# Nanobody substitutions against a DUF4168 domain-containing protein

The target is a DUF4168 domain-containing protein from an unclassified Moorena.

Target sequence: MVGCSSSPDPDPTAAIPTVASSEVKSQELKNYAKAVLAIDQNRQGVYEDIQELTKDKDKIVPEINCTQVKTIAALRRNIRDLAVNYCNRSKTIAESHDLTISRFNSITVSAQSDQKLQRRIHNELVRLQQN

Starting nanobody, numbered sequentially along the chain: EVQLVESGGGLVQPGGSLRLSCAASGSTFRFQAMAWYRQAPGKGRELVAGIDFWGSTKYADSVKGRFTISRDNAKNTLYLQMNSLRPEDTAVYYCAFSEILVPTPDSRVYWGQGTLVTVSS

Co-folded model of the target and the binder:
């Protein structure tokens, strides 16, 4: 008689390394803010395209998470193509601002729970918008 | 200064759809967390959907798969697409704007006046 494994474990390989606010230097923070602003502009256009593709069939616009390959692979072909292009362009944008995509994602994940880092990013985004 | 005005509510039959809009003004809209809350008669306000500064979304379990939050920075507008509406979705819907990057219950929040959604046959 063979028993099945009784519980699902969390996927430990899904964890993105975090960084402390003090580990993000001033210039890196400025580069991050520029990259995330440029990525945000591109995301708005991609989202509008996805809305058009989903309005008659799915009526639900899927969330795109570039770090979760399975969620991208599960999308319908035409939506998946937009998501892959968005993710590739986002990587290129980060790299053009001297950030690896891995480092960009670490700062993003860390900022979602680190209020000091959030405030530093917010202040830099405000400065950039004023110029 | 942020000013929020909701629209798009109304009476709809079960299974129907509505799209709520929230027109926001202010230079910080693109860099702030935004959310939709609702309040049914005799109940407190509850989070329906949120979108953070990075565009990451979250949903109440009761609406996941049926509602979609989105925003359009060019039009300074926050949206809630509500599909497969049910009588329990009946509530006043409020948009909410936070001055921090991630919506939390403790952050300073600006509220709109609300738009009524009634789902009834």
């Amino acid at each position: 008689m063979v028993g099945c494994s009784s519980s699902p474990d969390p996927d430990p390989t899904a964890a993105i390394p975090t960084v402390a606010s003090s580990e993000v230097k001033s210039q890196e923070l400025k580069n991050y803010a520029k990259a995330v602003l440029a990525i945000d502009q591109n995301r708005q256009g991609v989202y509008e395209d996805i809305q058009e593709l989903t309005k008659d069939k799915d009526k639900i616009v899927p969330e795109i998470n570039c770090t979760q390959v399975k969620t991208i692979a599960a999308l319908r072909r035409n939506i998946r193509d937009l998501a892959v292009n968005y993710c590739n362009r986002s990587k290129t944008i980060a790299e053009s601002h001297d950030l690896t995509i891995s480092r960009f994602n670490s700062i993003t994940v860390s900022a979602q729970s680190d209020q000091k880092l959030q405030r530093r990013i917010h202040n830099e985004l405000v400065r950039l918008q004023q110029n | 200064e942020v000013q929020l005005v909701e629209s798009g509510g109304g009476l709809v039959q079960p299974g129907g759809s509505l799209r709520l809009s929230c027109a926001a003004s202010g230079s910080t809209f693109r860099f702030q967390a935004m959310a939709w809350y609702r309040q049914a008669p005799g109940k407190g306000r509850e989070l329906v959907a949120g979108i953070d500064f990075w565009g990451s979304t979250k949903y109440a379990d009761s609406v996941k798969g049926r509602f979609t939050i989105s925003r359009d920075n060019a039009k300074n507008t926050l949206y809630l697409q509500m599909n497969s509406l049910r009588p329990e979705d009946t509530a006043v819907y409020y948009c909410a704007f936070s001055e921090i990057l991630v919506p939390t219950p403790d952050s300073r929040v600006y509220w709109g006046q609300g738009t009524l959604v009634t789902v009834s046959s």

Every structure and binding outcome here comes from prediction, and nothing has been measured.

## Design 1: G55->N, L101->V, V102->I

With G55->N in the binder's CDR2 and L101->V and V102->I in CDR3, computed binding goes down. An amide replaces a flexible glycine, and two neighbouring aliphatic side chains change size. Neither this design nor the starting baseline docks reliably, so contacts cannot explain the drop.

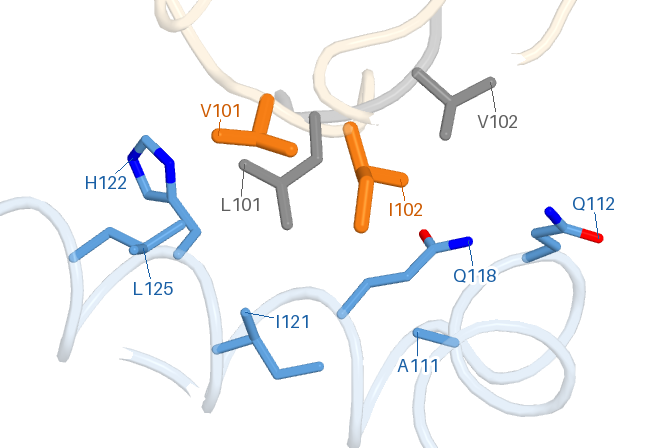
L101->V and V102->I, with old side chains in gray, new ones in orange, and target residues including Q112, Q118, I121 and L125 in blue. These views use one predicted model apiece and draw its polar contacts as dashes; some don't hold up in repeat predictions, and the text doesn't count them.

## Design 2: S27->G, F53->S, L101->G

This design combines S27->G in CDR1, F53->S in CDR2 and L101->G in CDR3, and the modelled interface deteriorates. The loops lose hydrophobic surface and probably gain flexibility, but with no dependable placement on the target, the cause stays open.

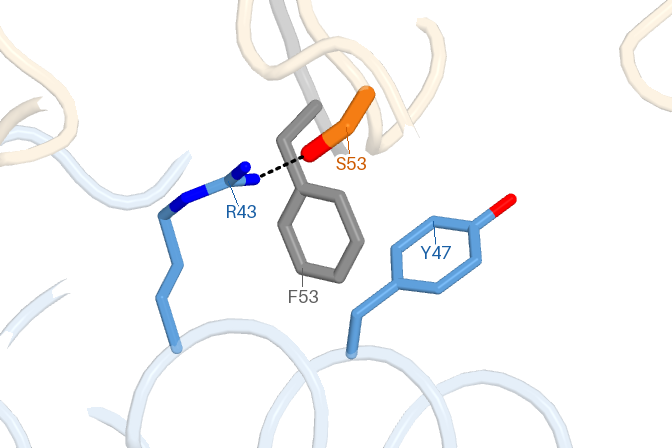
F53->S near target R43 and Y47, with the old binder laid onto the new pose.

## Design 3: L101->F

On its own, L101->F sends computed binding down. Phenylalanine keeps this CDR3 position hydrophobic while adding a rigid ring. The binding mode remains uncertain, and leucine stays.

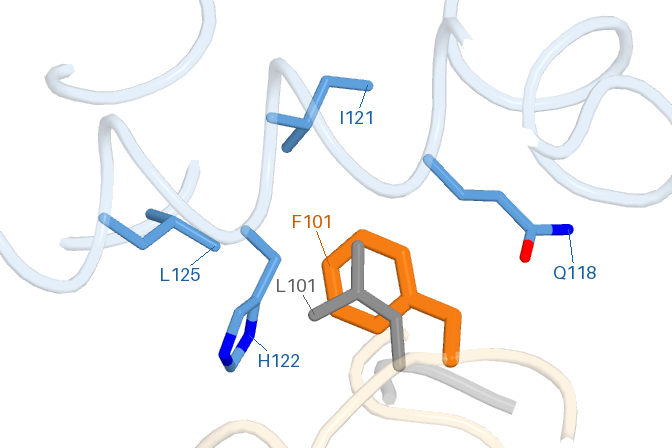
L101->F with target Q118, I121, H122 and L125.

## Design 4: L101->Y

The modelled interface deteriorates with L101->Y. Tyrosine offers CDR3 both a ring and a hydroxyl, but the prediction is too uncertain to assign a partner to either.

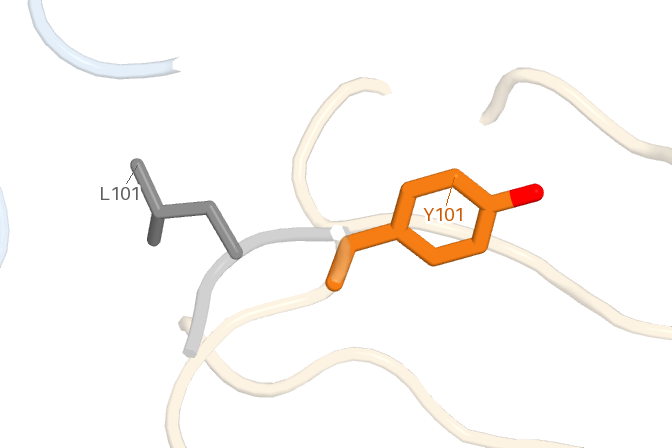
L101->Y, with the old binder laid onto the new pose and no target residue near enough to draw.

## Design 5: R30->N

R30->N replaces a long, positive CDR1 side chain with a short, neutral amide, and computed binding goes down. Lost charge or reach could be responsible, although neither complex is defined well enough to tell.

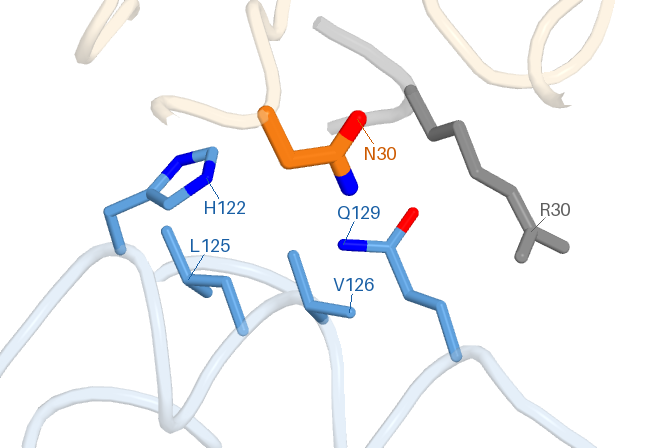
R30->N near target H122, L125, V126 and Q129, with the old binder superimposed on the new pose.

## Design 6: F31->Y

When F31->Y adds a hydroxyl to a CDR1 ring, the modelled interface deteriorates. Burying a hydroxyl without a hydrogen-bond partner is generally costly, but there are no trustworthy contacts here to confirm that explanation.

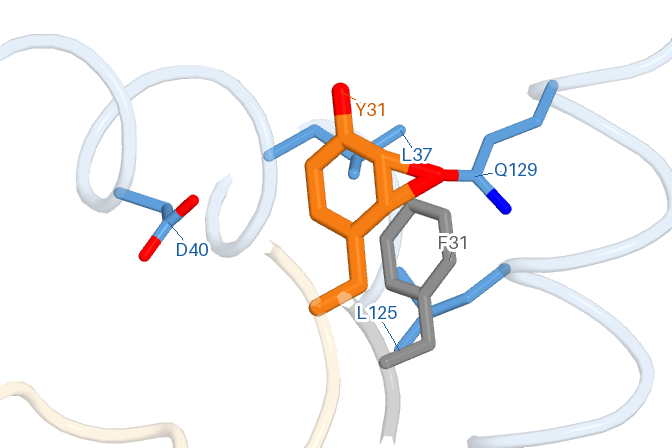
F31->Y with target L37, D40, L125 and Q129.

## Design 7: L101->N

Computed binding goes down with L101->N, which puts a polar side chain of roughly leucine's size into CDR3. The binder's placement is again unresolved, leaving no structural explanation. The starting sequence remains the baseline.

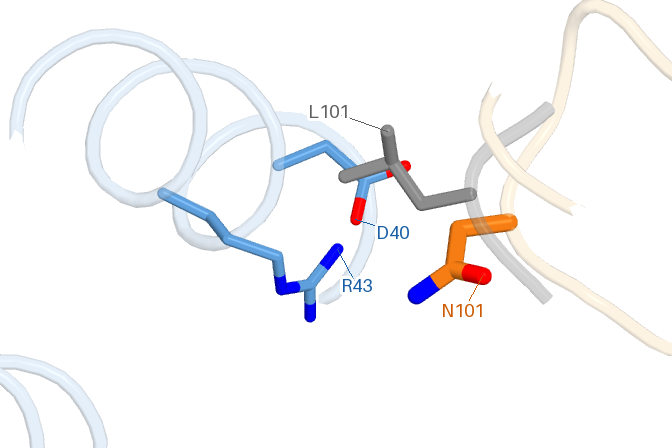
L101->N near target D40 and R43, with the old binder superimposed on the new pose.

## Design 8: G55->H

With G55->H in CDR2, the modelled interface improves greatly. The glycine version has no reliable placement, whereas this binder settles against the target's helices, with H55 hydrogen bonding to target D40 and resting against target R43.

Histidine offers both polar ring nitrogens and a flat face, which plausibly suits a patch where a carboxylate lies beside an arginine. Replacing glycine may also restrain the loop. This design becomes the baseline.

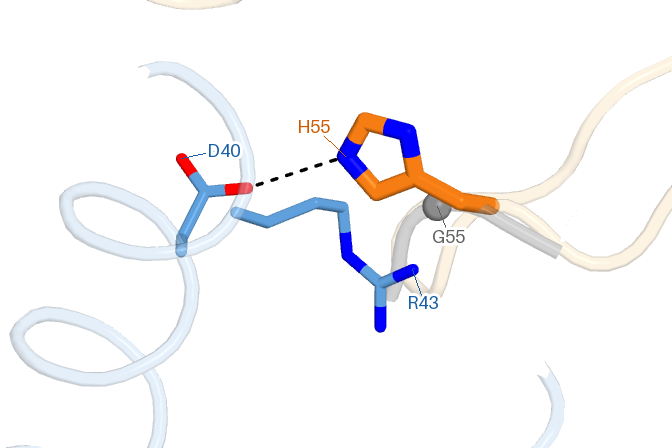
G55->H with target D40 and R43.

## Design 9: V102->T

V102->T in CDR3 leaves computed binding about the same. Valine lies against target Q118 and makes a backbone hydrogen bond to it. The similarly shaped threonine keeps that bond and leans on target Q112 instead.

Elsewhere, binder R19 gains a salt bridge to target D58, binder S70 meets target I60, and binder L101 gains a backbone hydrogen bond to target Q118. Binder H55 and N73 lose their hydrogen bonds to target D40. These changes may offset one another, and the baseline keeps valine.

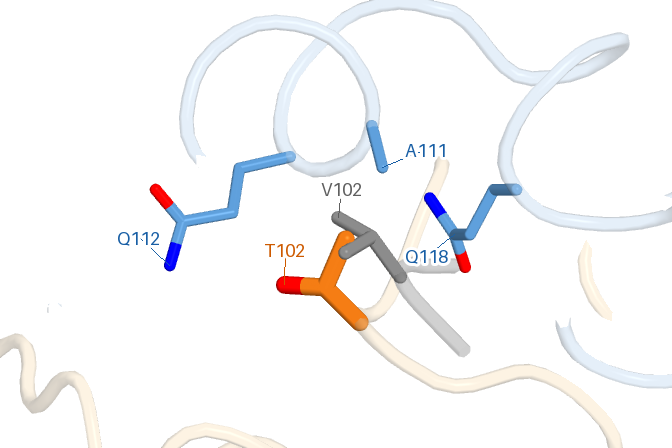
V102->T with target A111, Q112 and Q118.

## Design 10: F53->V, W54->V, I100->Q

Together, F53->V and W54->V in CDR2 and I100->Q in CDR3 make the modelled interface deteriorate sharply. In the baseline, F53 sits against target V36 and L125, while W54 hydrogen bonds to target Y32 and covers target T108, A111 and Q112. Binder I100 only grazes target Q118 and R119.

The new design no longer docks convincingly. Valines probably cannot fill the space the aromatic rings occupy, though the three effects are not separated. The baseline stands.

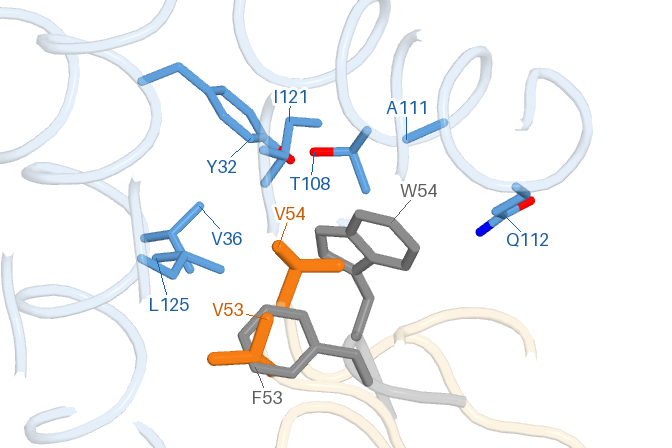
F53->V and W54->V with target residues including Y32, V36, T108 and L125.

## Design 11: Q32->Y, W54->F, I100->T

The binder takes Q32->Y in CDR1, W54->F in CDR2 and I100->T in CDR3, and computed binding goes up. F54 retains tryptophan's contacts with target T108, A111 and Q112 but, lacking the indole NH, gives up the hydrogen bond to target Y32. Binder position 32 has no persistent contact before or after. Position 100 stays peripheral, now brushing target Q118 and H122.

In the framework, D72 gains a hydrogen bond to target Q44, N73 gains a backbone hydrogen bond to it, and A74 settles against it. Binder H55 loses its bond to target D40. A smaller ring appears sufficient at position 54, but no single substitution can take the credit. All three enter the baseline.

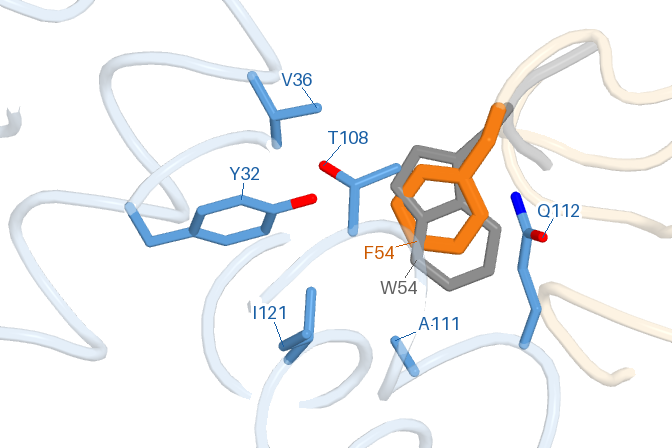
W54->F with target residues including Y32, T108, A111 and Q112.

## Design 12: V102->T

On the updated baseline, the modelled interface is essentially unchanged by V102->T. Valine contacts target Q112 and Q118, while threonine keeps the Q112 contact and hydrogen bonds to Q118. These glutamines seem to accept a small branched side chain with or without a hydroxyl. Valine is retained.

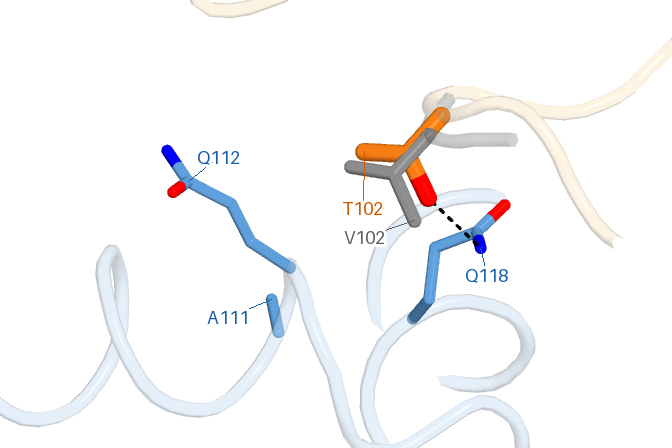
V102->T beside target A111, Q112 and Q118.

## Design 13: F31->L, F53->M, L101->M

F31->L, F53->M and L101->M alter all three CDRs, and computed binding goes down steeply. In the baseline, F31 nestles among target L37, H122, L125, V126 and Q129, and F53 meets target V36 and L125. Binder L101 lies along target Q118, I121, H122 and L125, with a backbone hydrogen bond to Q118.

All three thus converge on target L125. Their replacements are also hydrophobic, yet the defined binding mode disappears, suggesting that this cluster depends on shape as well. The individual costs are unknown, and none of the substitutions is kept.

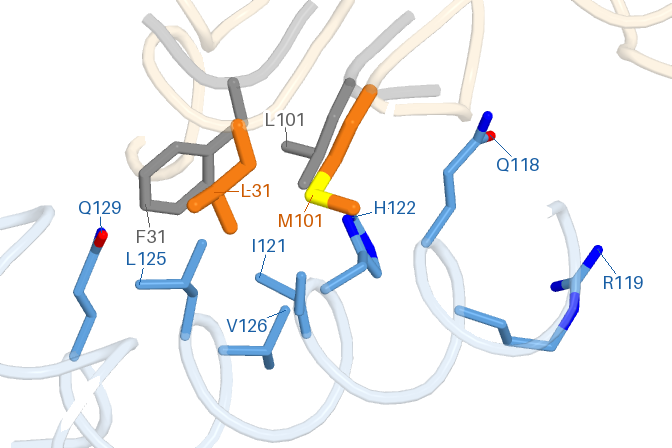
F31->L and L101->M with target residues including I121, H122, L125 and V126.

## Design 14: F53->L

The modelled interface deteriorates severely with F53->L alone. Phenylalanine bridges target V36 and L125, whereas the leucine variant cannot be placed with confidence. Leucine is shorter and lacks a flat face, so it may fail to span these residues. This fits the losses in designs carrying serine, valine or methionine here, although those have other substitutions too. F53 stays.

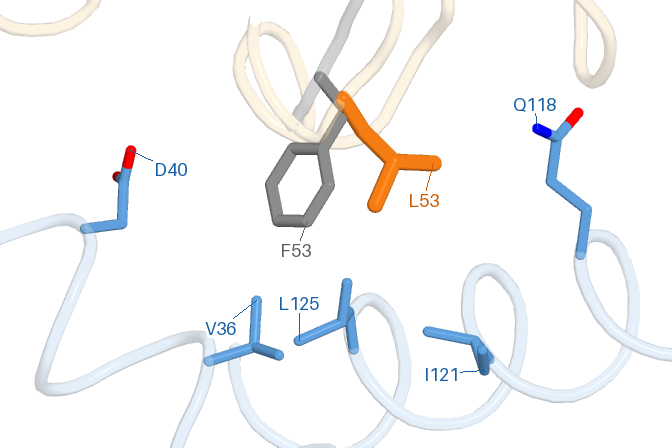
F53->L with target residues including V36, I121 and L125.

## Design 15: R30->L

After R30->L in CDR1, computed binding goes down by a large margin. Arginine forms a salt bridge with target D40, while the uncharged leucine only skims target Q129. The binder shifts: its H55 regains a hydrogen bond to target D40, but N73 and L101 lose their backbone hydrogen bonds to target Q44 and Q118, respectively, and A74 parts from Q44.

The salt bridge probably helps orient the whole binder, which would also fit the earlier drop with neutral asparagine. The baseline keeps R30.

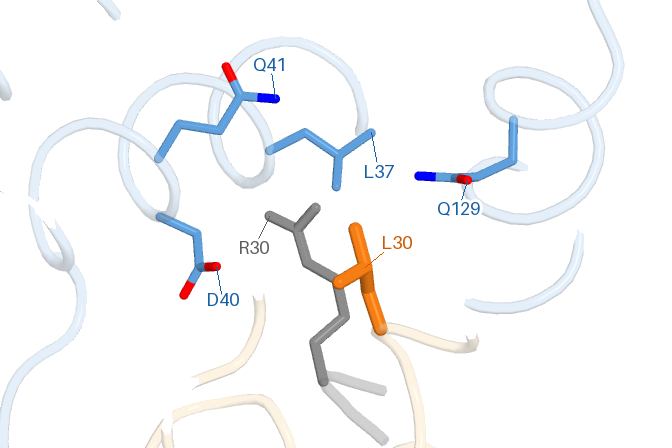
R30->L with target L37, D40, Q41 and Q129.

## Design 16: E99->D

E99->D shortens an acidic CDR3 side chain by one methylene, and the modelled interface improves. Both residues make only glancing contact with target H122, so the contacts do not explain the gain. An effect on loop shape is possible but unproven. The substitution is carried forward.

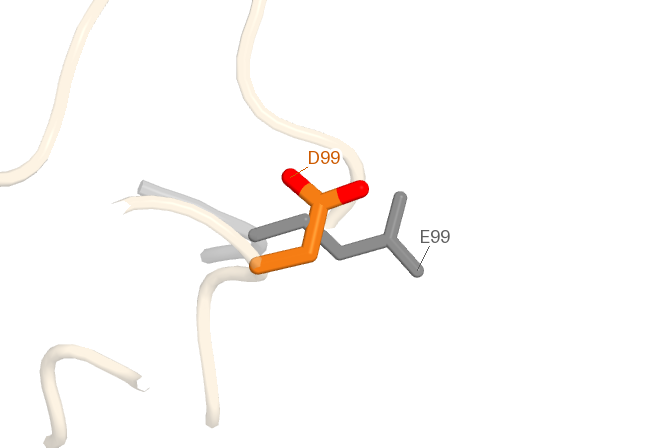
E99->D, with no target residue near enough to draw.

## The resulting nanobody

Design 16 is the best overall, carrying Q32->Y, W54->F, G55->H, E99->D and I100->T. Its interface is confidently predicted, and its computed binding is far above that of the start.

Final sequence: EVQLVESGGGLVQPGGSLRLSCAASGSTFRFYAMAWYRQAPGKGRELVAGIDFFHSTKYADSVKGRFTISRDNAKNTLYLQMNSLRPEDTAVYYCAFSDTLVPTPDSRVYWGQGTLVTVSS

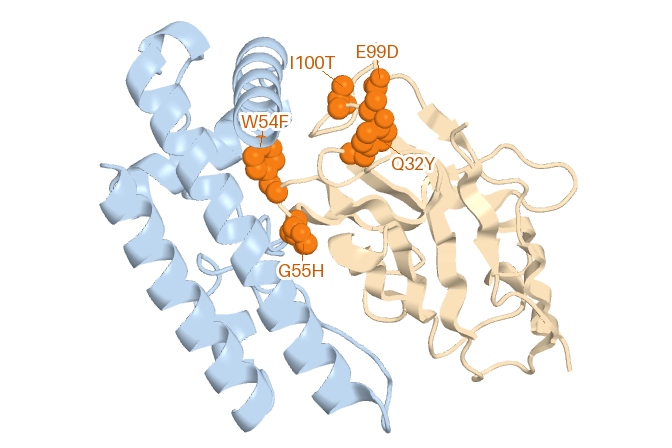
The whole final complex, with the target in pale blue, the binder in pale orange and side chains that differ from the start as orange spheres.

## What the predictions favor against this target

The predictions favor a closely fitted hydrophobic cluster around target L125, made of binder F31, F53 and L101. The case for phenylalanine is clearest at position 53. Every design that replaces F31 or L101 also fares worse, but those either combine substitutions or start from an unresolved complex.

Beside this cluster, the models favor a long, positive side chain at binder position 30 to pair with target D40. Histidine at 55 brings the large predicted gain. In the final complex it contacts target R43 and hydrogen bonds to target E63, so its earlier bond to D40 appears dispensable. Binder position 54 accommodates tryptophan or phenylalanine against target T108 and A111, and position 102 accepts valine or threonine beside target Q112 and Q118. Aspartate is preferred to glutamate at binder position 99, for unclear reasons.

Backbone hydrogen bonds tie binder L101 and V102 to target Q118. The framework widens the modelled interface, with D72, N73 and A74 at target Q44, and R19, T68 and Q81 on the target's K59 and I60 loop, although none of these framework positions is varied.

The predictions argue against removing the charge at binder position 30, giving up the ring at 53, adding a hydroxyl at 31, or making 101 aromatic or polar. Around target L125, even exchanging one hydrophobic side chain for another can sharply lower computed binding.